A tyrosine on a β strand of YdaF, a ribosomal N-acetyltransferase from the Terrabacteria group, offers its backbone to a partner for hydrogen bonding. The starting design, a 72-residue minibinder, pairs its last residue with this tyrosine and lays three helices and a loop across the surrounding surface.

Target sequence: MKQILTNFSKNFVEKRGIKWGIELKGTDGIIGTIGFQEWFHEHKRAELSYALFPNYWGKGYATEAVSKVISYGFKELDLTRIGAIVFIENKASNKLLTNLGFKKEGILRDYMYQNDVSFDTNLYSLLSVKP

Starting design: SIYERLVGKNSELASKYLSEEEKKRYDKRVAFFLRFGDNEPLLKSFERLVEKENLTDKEIIESFDKMLEGMI

Here is the predicted structure of the unmutated complex.
Amino acid sequence: MKQILTNFSKNFVEKRGIKWGIELKGTDGIIGTIGFQEWFHEHKRAELSYALFPNYWGKGYATEAVSKVISYGFKELDLTRIGAIVFIENKASNKLLTNLGFKKEGILRDYMYQNDVSFDTNLYSLLSVKP
Amino acid sequence: SIYERLVGKNSELASKYLSEEEKKRYDKRVAFFLRFGDNEPLLKSFERLVEKENLTDKEIIESFDKMLEGMI
Repeated sequence: MKQILTNFSKNFVEKRGIKWGIELKGTDGIIGTIGFQEWFHEHKRAELSYALFPNYWGKGYATEAVSKVISYGFKELDLTRIGAIVFIENKASNKLLTNLGFKKEGILRDYMYQNDVSFDTNLYSLLSVKP
Repeated sequence: SIYERLVGKNSELASKYLSEEEKKRYDKRVAFFLRFGDNEPLLKSFERLVEKENLTDKEIIESFDKMLEGMI
């Protein structure tokens, strides 16, 4: 089963990020999004993010899309580090990242704020393979 | 719009259909979603799903909240 990634981000035009839609052949419209944000070209790093509609979970689509985007980031965007922040309680995403070789670097305390509440996130990173 | 009803500090659908505890969790997920930015294509595809499946307001918030649960 093939996924097709398409660019649609204003951040790509300004070179601060890049975002793709996740599509399956035979479905009308995208089933999720994936991409890089907070792309610091001078420091060769970016933050990974994705979302996928729940009726497409458990079928390997997220892993396939994330793997392709990681490879693209290292090979085509010349990144040396791909980061990700994840809610501590998001077990599926924490497991996906560790299964793909991300290292948990720690907890970002009060990193996010919404509706008068601050909350922590996990911080993960993946480094490109060195010669 | 479906977007305005789903996101924002005082989302109509979250306030109407989620418990206080569920709303706290939902708001954290929305903060993360808004950080990503450039979500218009995803939201347009979600609107198509809502229309195609003829989802009720309760089903709309539940489906969207579940999508956010899996987001990183």

All structures and all shifts in binding described here are computed, and none has been checked by experiment. Each round edits the baseline, the best design so far, and edits are carried forward only if they improve on it.

## Round 1: Lys9→Leu and Lys28→Gln

Together, Lys9→Leu and Lys28→Gln are predicted to diminish binding sharply. Binder Lys9 lies in a loop with no lasting hold on the target, whereas Lys28, in helix 3, rests against target Phe87 and Phe119. A shorter glutamine may cover those rings less well, but the variant has no reliable bound structure, and the edits cannot be judged separately.

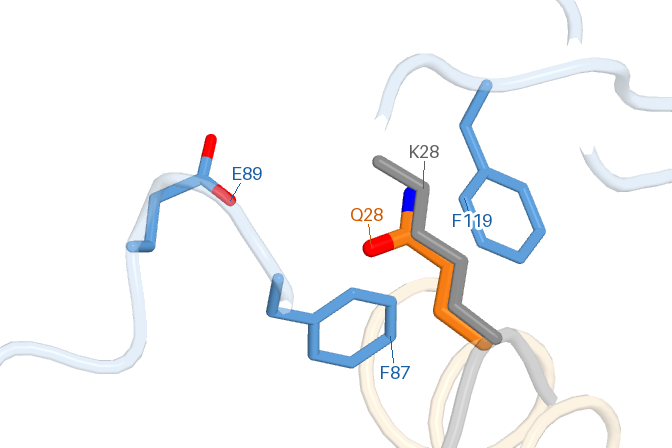
Lys28→Gln, with the old side chain in gray, the new in orange, and target Phe87, Glu89 and Phe119 in blue. These views use one predicted model apiece and draw its polar contacts as dashes; a bond that most other predictions lack is treated as absent in the text.

## Round 2: Asp38→Glu

Asp38→Glu is predicted to diminish binding greatly. From the loop after helix 3, binder Asp38 touches target Ser9, Lys10 and Lys19, hydrogen bonding to the Lys10 backbone and, through its own backbone, to Lys19. Glutamate keeps the charge but adds a methylene, which may spoil this close fit. Where it would sit is uncertain.

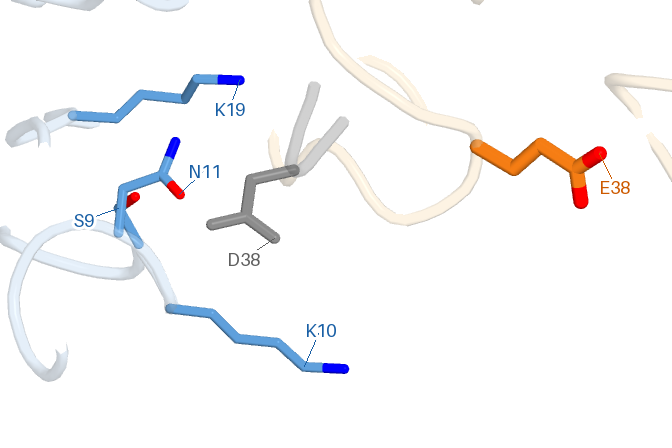
Asp38→Glu beside target Ser9, Lys10 and Lys19.

## Round 3: Arg35→Leu and Leu42→Phe

The pair Arg35→Leu and Leu42→Phe is predicted to diminish binding severely. Binder Arg35, in helix 3, forms a salt bridge with target Glu38 and a hydrogen bond to Tyr111, and a leucine side chain can make neither. In helix 4, Leu42 fits against target Ile30, Gly32, Thr33 and Phe53, where a ring might be crowded. With no dependable model of the complex, either explanation remains possible.

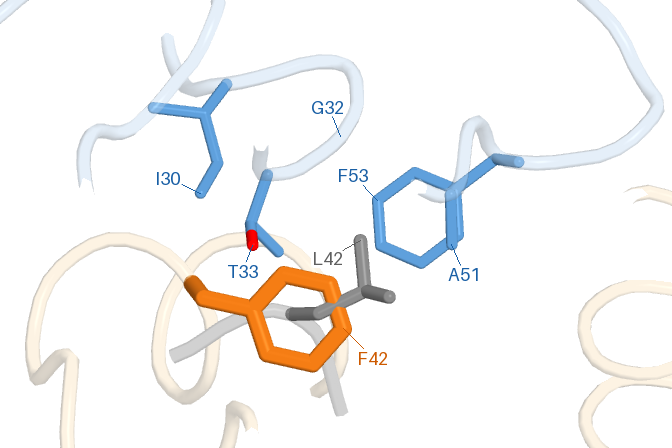
Leu42→Phe among target Ile30, Thr33 and Phe53.

## Round 4: Asp38→Glu and Gly70→Gln

Combining Asp38→Glu with Gly70→Gln is predicted to boost binding, and both edits enter the baseline. Binder Glu38 trades the aspartate's contacts for one with target Phe12. In helix 5, Gln70 keeps glycine's backbone hydrogen bond to target Ser93, adds one to Asn90, and reaches Trp57 and Ala92. Binder Glu69 also meets Trp57, though it loses its own bond to Asn90.

This variant differs from that of round 2 only at position 70, so Gln70 accounts for the reversal, probably by filling space that glycine leaves empty.

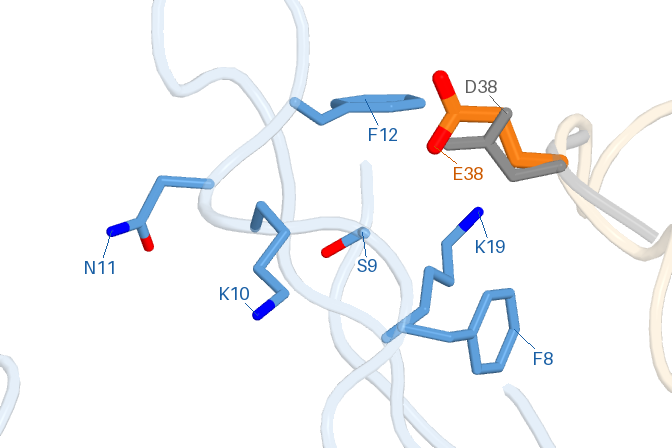
Asp38→Glu near target Lys10, Phe12 and Lys19.

## Round 5: Arg35→Val and Gln70→Met

Arg35→Val with Gln70→Met is predicted to diminish binding by a wide margin. Binder Arg35 now bridges to target Glu38 and Glu47 while lying against Ile85 and Met112, and valine has neither its charge nor its reach. Methionine removes the polar amide of Gln70 near target Trp57 and Ala92. Either loss could matter, but the variant cannot be placed with confidence.

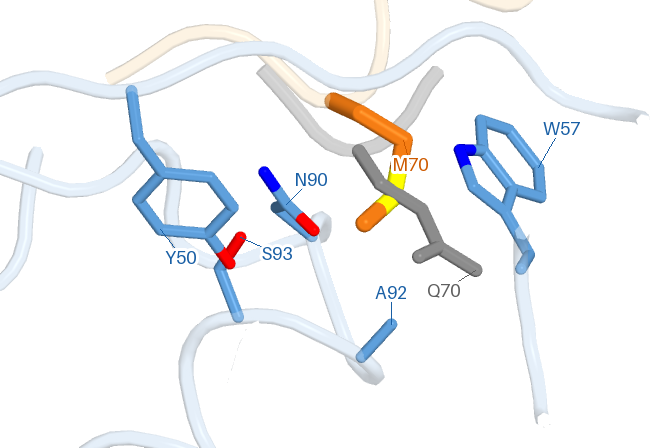
Gln70→Met beside target Trp57, Asn90, Ala92 and Ser93.

## Round 6: Ala31→Arg and Gly37→Glu

Introducing Ala31→Arg and Gly37→Glu is predicted to diminish binding steeply. Binder Ala31, in helix 3, sits against target Gln114 and Phe119, and loop residue Gly37 just grazes target Lys19. The new contacts are unresolved. Arginine may be too bulky, or the loop may need a backbone shape that glycine adopts most easily.

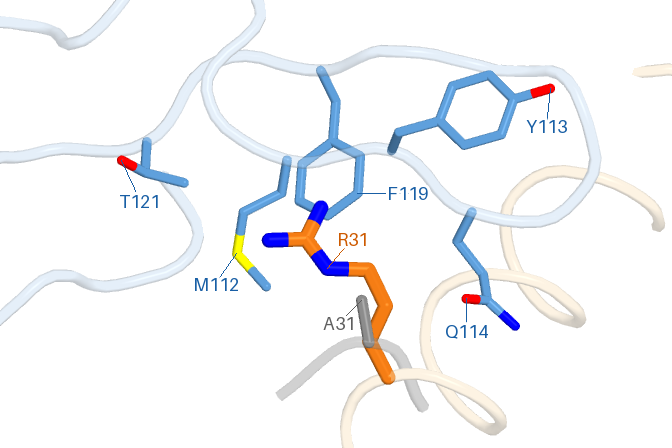
Ala31→Arg near target Met112, Gln114 and Phe119.

## Round 7: Ile72→His

The single edit Ile72→His is predicted to diminish binding greatly. Ile72, the binder's last residue, pairs backbone to backbone with target Tyr50 and nestles against Leu48, Ser49 and Val86. No trustworthy bound structure emerges for histidine, whose flat, polar ring probably suits this largely hydrophobic spot less well than a branched hydrocarbon.

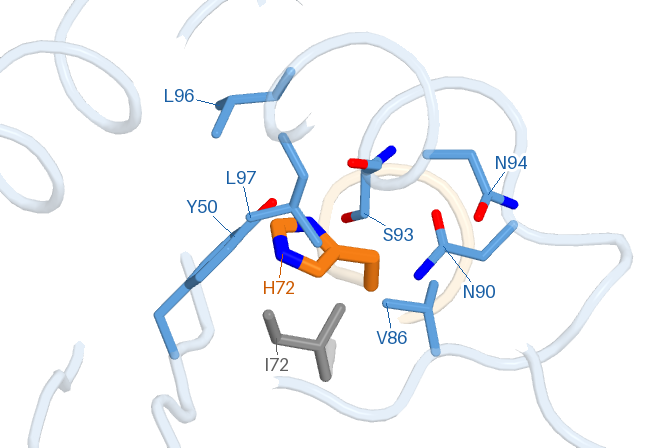
Ile72→His among target Tyr50, Val86, Ser93 and Leu97.

## Round 8: Lys28→Arg

Lys28→Arg is predicted to diminish binding sharply. Binder Lys28 lies along target Phe87 and Phe119, and arginine would preserve both its charge and a long side chain. The broader tip may fit badly in this baseline, but the variant's position is uncertain and the contacts do not explain so large a loss.

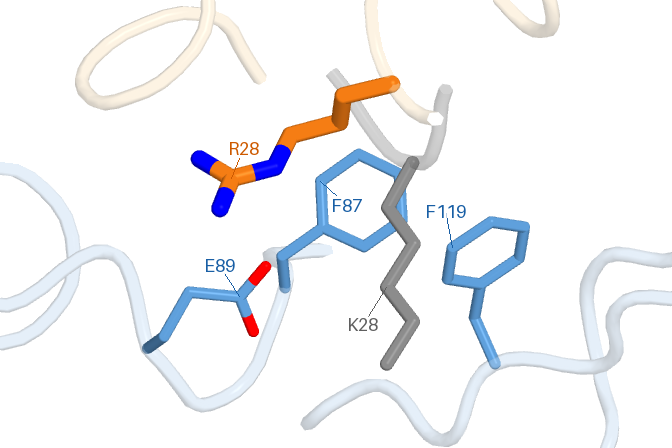
Lys28→Arg beside target Phe87, Glu89 and Phe119.

## Round 9: Glu38→Arg and Phe46→Tyr

Made together, Glu38→Arg and Phe46→Tyr are predicted to diminish binding severely. Binder Glu38 touches target Phe12, and Phe46, in helix 4, only brushes target Phe53. Arginine could be repelled by nearby target Lys19, or the tyrosine hydroxyl could disturb the helix's packing. No reliable structure is available to distinguish these ideas.

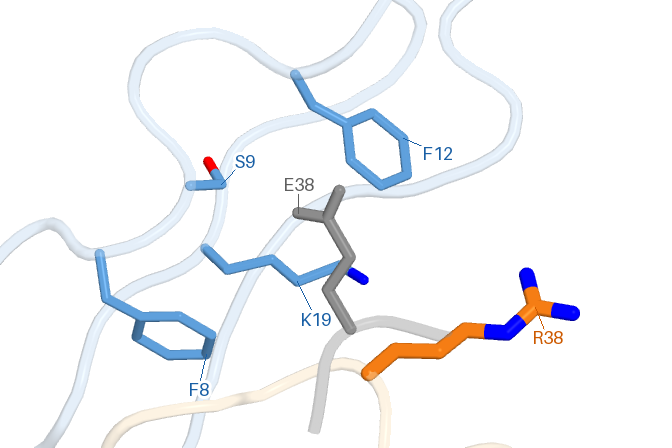
Glu38→Arg near target Phe12 and Lys19.

## Round 10: Phe32→Met

Phe32→Met is predicted to boost binding and joins the baseline. In helix 3, binder Phe32 touches target Ile85, Val86, Phe87, Met112 and Phe119, of which methionine keeps Ile85, Phe87 and Met112. Elsewhere, binder Lys28 gains a salt bridge with target Glu89, and Ile72 reaches target Leu97. A flexible hydrophobic chain may let the helix settle better than a rigid ring does, even while touching less of the target.

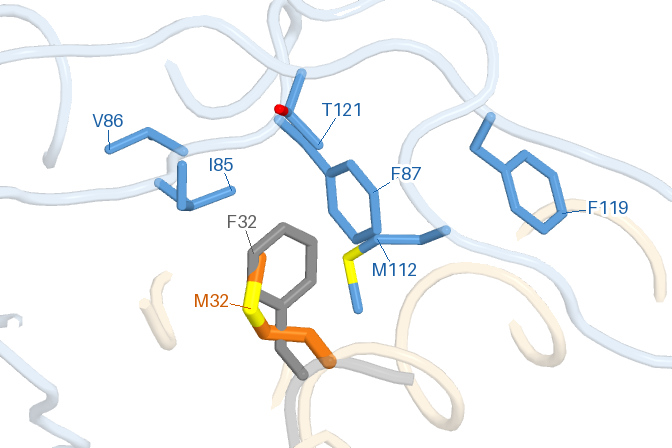
Phe32→Met against target Ile85, Phe87 and Met112.

## Round 11: Pro41→Trp and Lys66→Leu

Pro41→Trp and Lys66→Leu are jointly predicted to boost binding, so both are kept. In helix 4, binder Pro41 scarcely reaches target Ile30 and Thr33, whereas tryptophan spreads over these and Ser9, Lys19, Trp20 and Gly21. In helix 5, Leu66 retains lysine's target partners, Pro54 and Trp57. The broad indole may bury unused surface, and leucine may better match its nonpolar neighbours, but neither edit is tested alone.

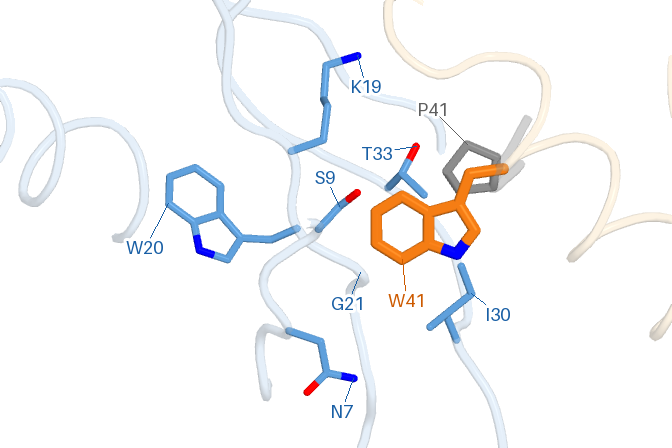
Pro41→Trp among target Lys19, Trp20, Ile30 and Thr33.

## Round 12: Trp41→Val and Met67→Phe

With Trp41→Val and Met67→Phe, predicted binding is about the same, and the baseline stands. Binder Val41 makes only glancing contact with target Ile30 and Thr33. In helix 5, Phe67 keeps methionine's contacts with target Phe53 and Pro54 and adds Ala51 and Leu52, although binder Leu42 and Leu49 lose touch with Phe53. A gain at one position may offset a loss at the other.

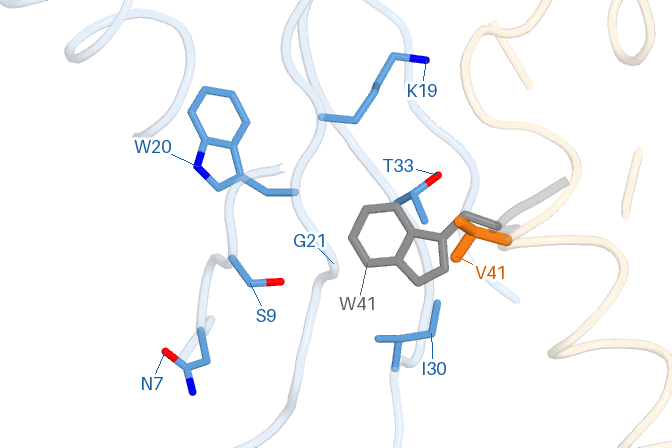
Trp41→Val near target Trp20, Ile30 and Thr33.

## Round 13: Lys28→Arg and Ser45→Glu

Lys28→Arg with Ser45→Glu is predicted to leave binding essentially unchanged, and neither is kept. Binder Arg28 retains the salt bridge to target Glu89 and the contact with Phe119 but leaves Phe87. In helix 4, Glu45 keeps serine's contact with target Ile30 and loses Phe53. The contrast with round 8 suggests that arginine's cost depends on context, either the intervening edits or the accompanying Glu45.

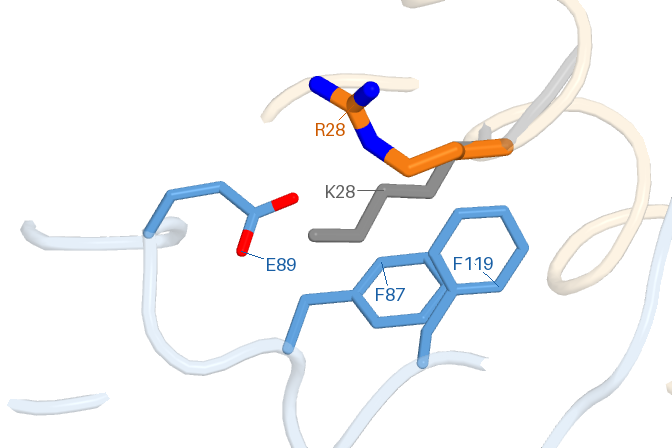
Lys28→Arg with target Phe87, Glu89 and Phe119.

## Round 14: Asp27→Tyr and Ile72→Leu

The combination of Asp27→Tyr and Ile72→Leu is predicted to diminish binding greatly. In helix 3, binder Tyr27 touches target Asn115 without the hydrogen bond that aspartate makes. Binder Leu72 still pairs with target Tyr50 and touches Val86, but loses Leu48 and Ser49. Farther away, binder Trp41 loses target Ser9 and Lys19. The missing hydrogen bond, leucine's different branching, or both could be responsible.

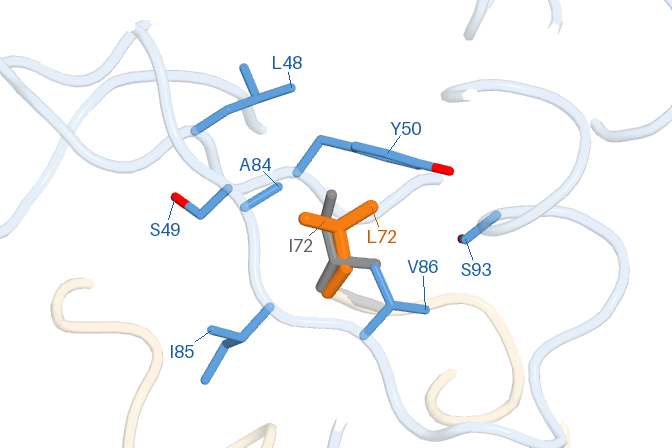
Ile72→Leu among target Leu48, Ser49, Tyr50 and Val86.

## Round 15: Ala31→Asp and Gln70→Tyr

Pairing Ala31→Asp with Gln70→Tyr is predicted to diminish binding steeply. Aspartate brings a charge to where binder Ala31 meets target Gln114, and tyrosine puts a rigid ring where Gln70 fits against target Trp57 and Ala92. Charge burial and crowding are both plausible, though the variant yields no convincing bound arrangement in which to check them.

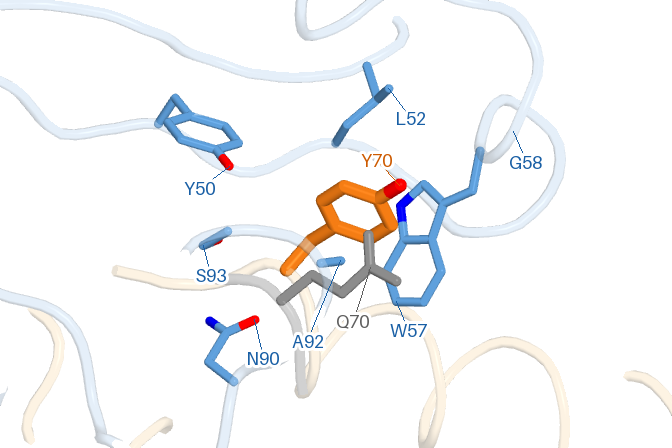
Gln70→Tyr beside target Trp57, Asn90, Ala92 and Ser93.

## Round 16: Lys28→Asn and Leu42→Asn

Lys28→Asn and Leu42→Asn together are predicted to diminish binding severely. Binder Lys28 spans target Phe87 and Phe119 and bridges to Glu89, while Leu42 rests on target Ala51 and Phe53. The new contacts cannot be assigned reliably, but short, polar, uncharged asparagine seems ill suited to either role.

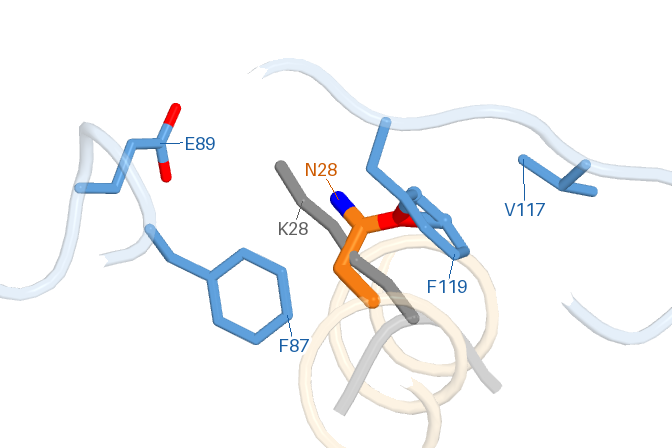
Lys28→Asn near target Phe87, Glu89 and Phe119.

## What the target wants

The best design is the baseline from round 11, which carries Phe32→Met, Asp38→Glu, Pro41→Trp, Lys66→Leu and Gly70→Gln and is predicted to bind far better than the start.

Final design: SIYERLVGKNSELASKYLSEEEKKRYDKRVAMFLRFGENEWLLKSFERLVEKENLTDKEIIESFDLMLEQMI

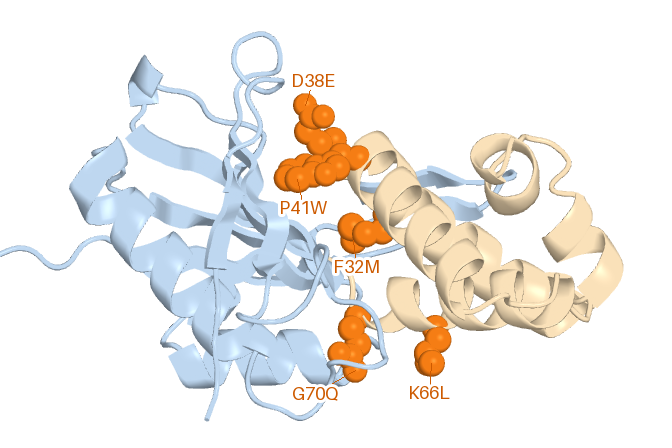
The final complex, with the target in pale blue, the binder in pale orange, and side chains that differ from the start as orange spheres.

At the binder's C terminus, the predictions favor isoleucine at position 72, paired with the backbone of target Tyr50, and glutamine at 70, reaching target Trp57 and Ala92. Along helix 3, they favor flexible, hydrophobic methionine at 32 and long, positive side chains at 28 and 35, which cross nonpolar surface to meet target glutamates. Lysine is the safer choice at 28.

The evidence for Arg35 comes only from paired edits, as does that for a hydrogen-bonding aspartate at 27 and small residues at 31 and 37. The same caution applies to the hydrophobic side chains at 41, 42, 66 and 67, which cover the target around Ile30, Phe53, Pro54 and Trp57.

The predictions disfavor histidine at 72 and combinations that remove the charge at 28 or 35, enlarge 31, or make 42 polar. Even conservative edits need checking in context: binder Glu38 and Arg28 are each predicted to diminish binding sharply as lone edits, yet each is tolerated in another setting.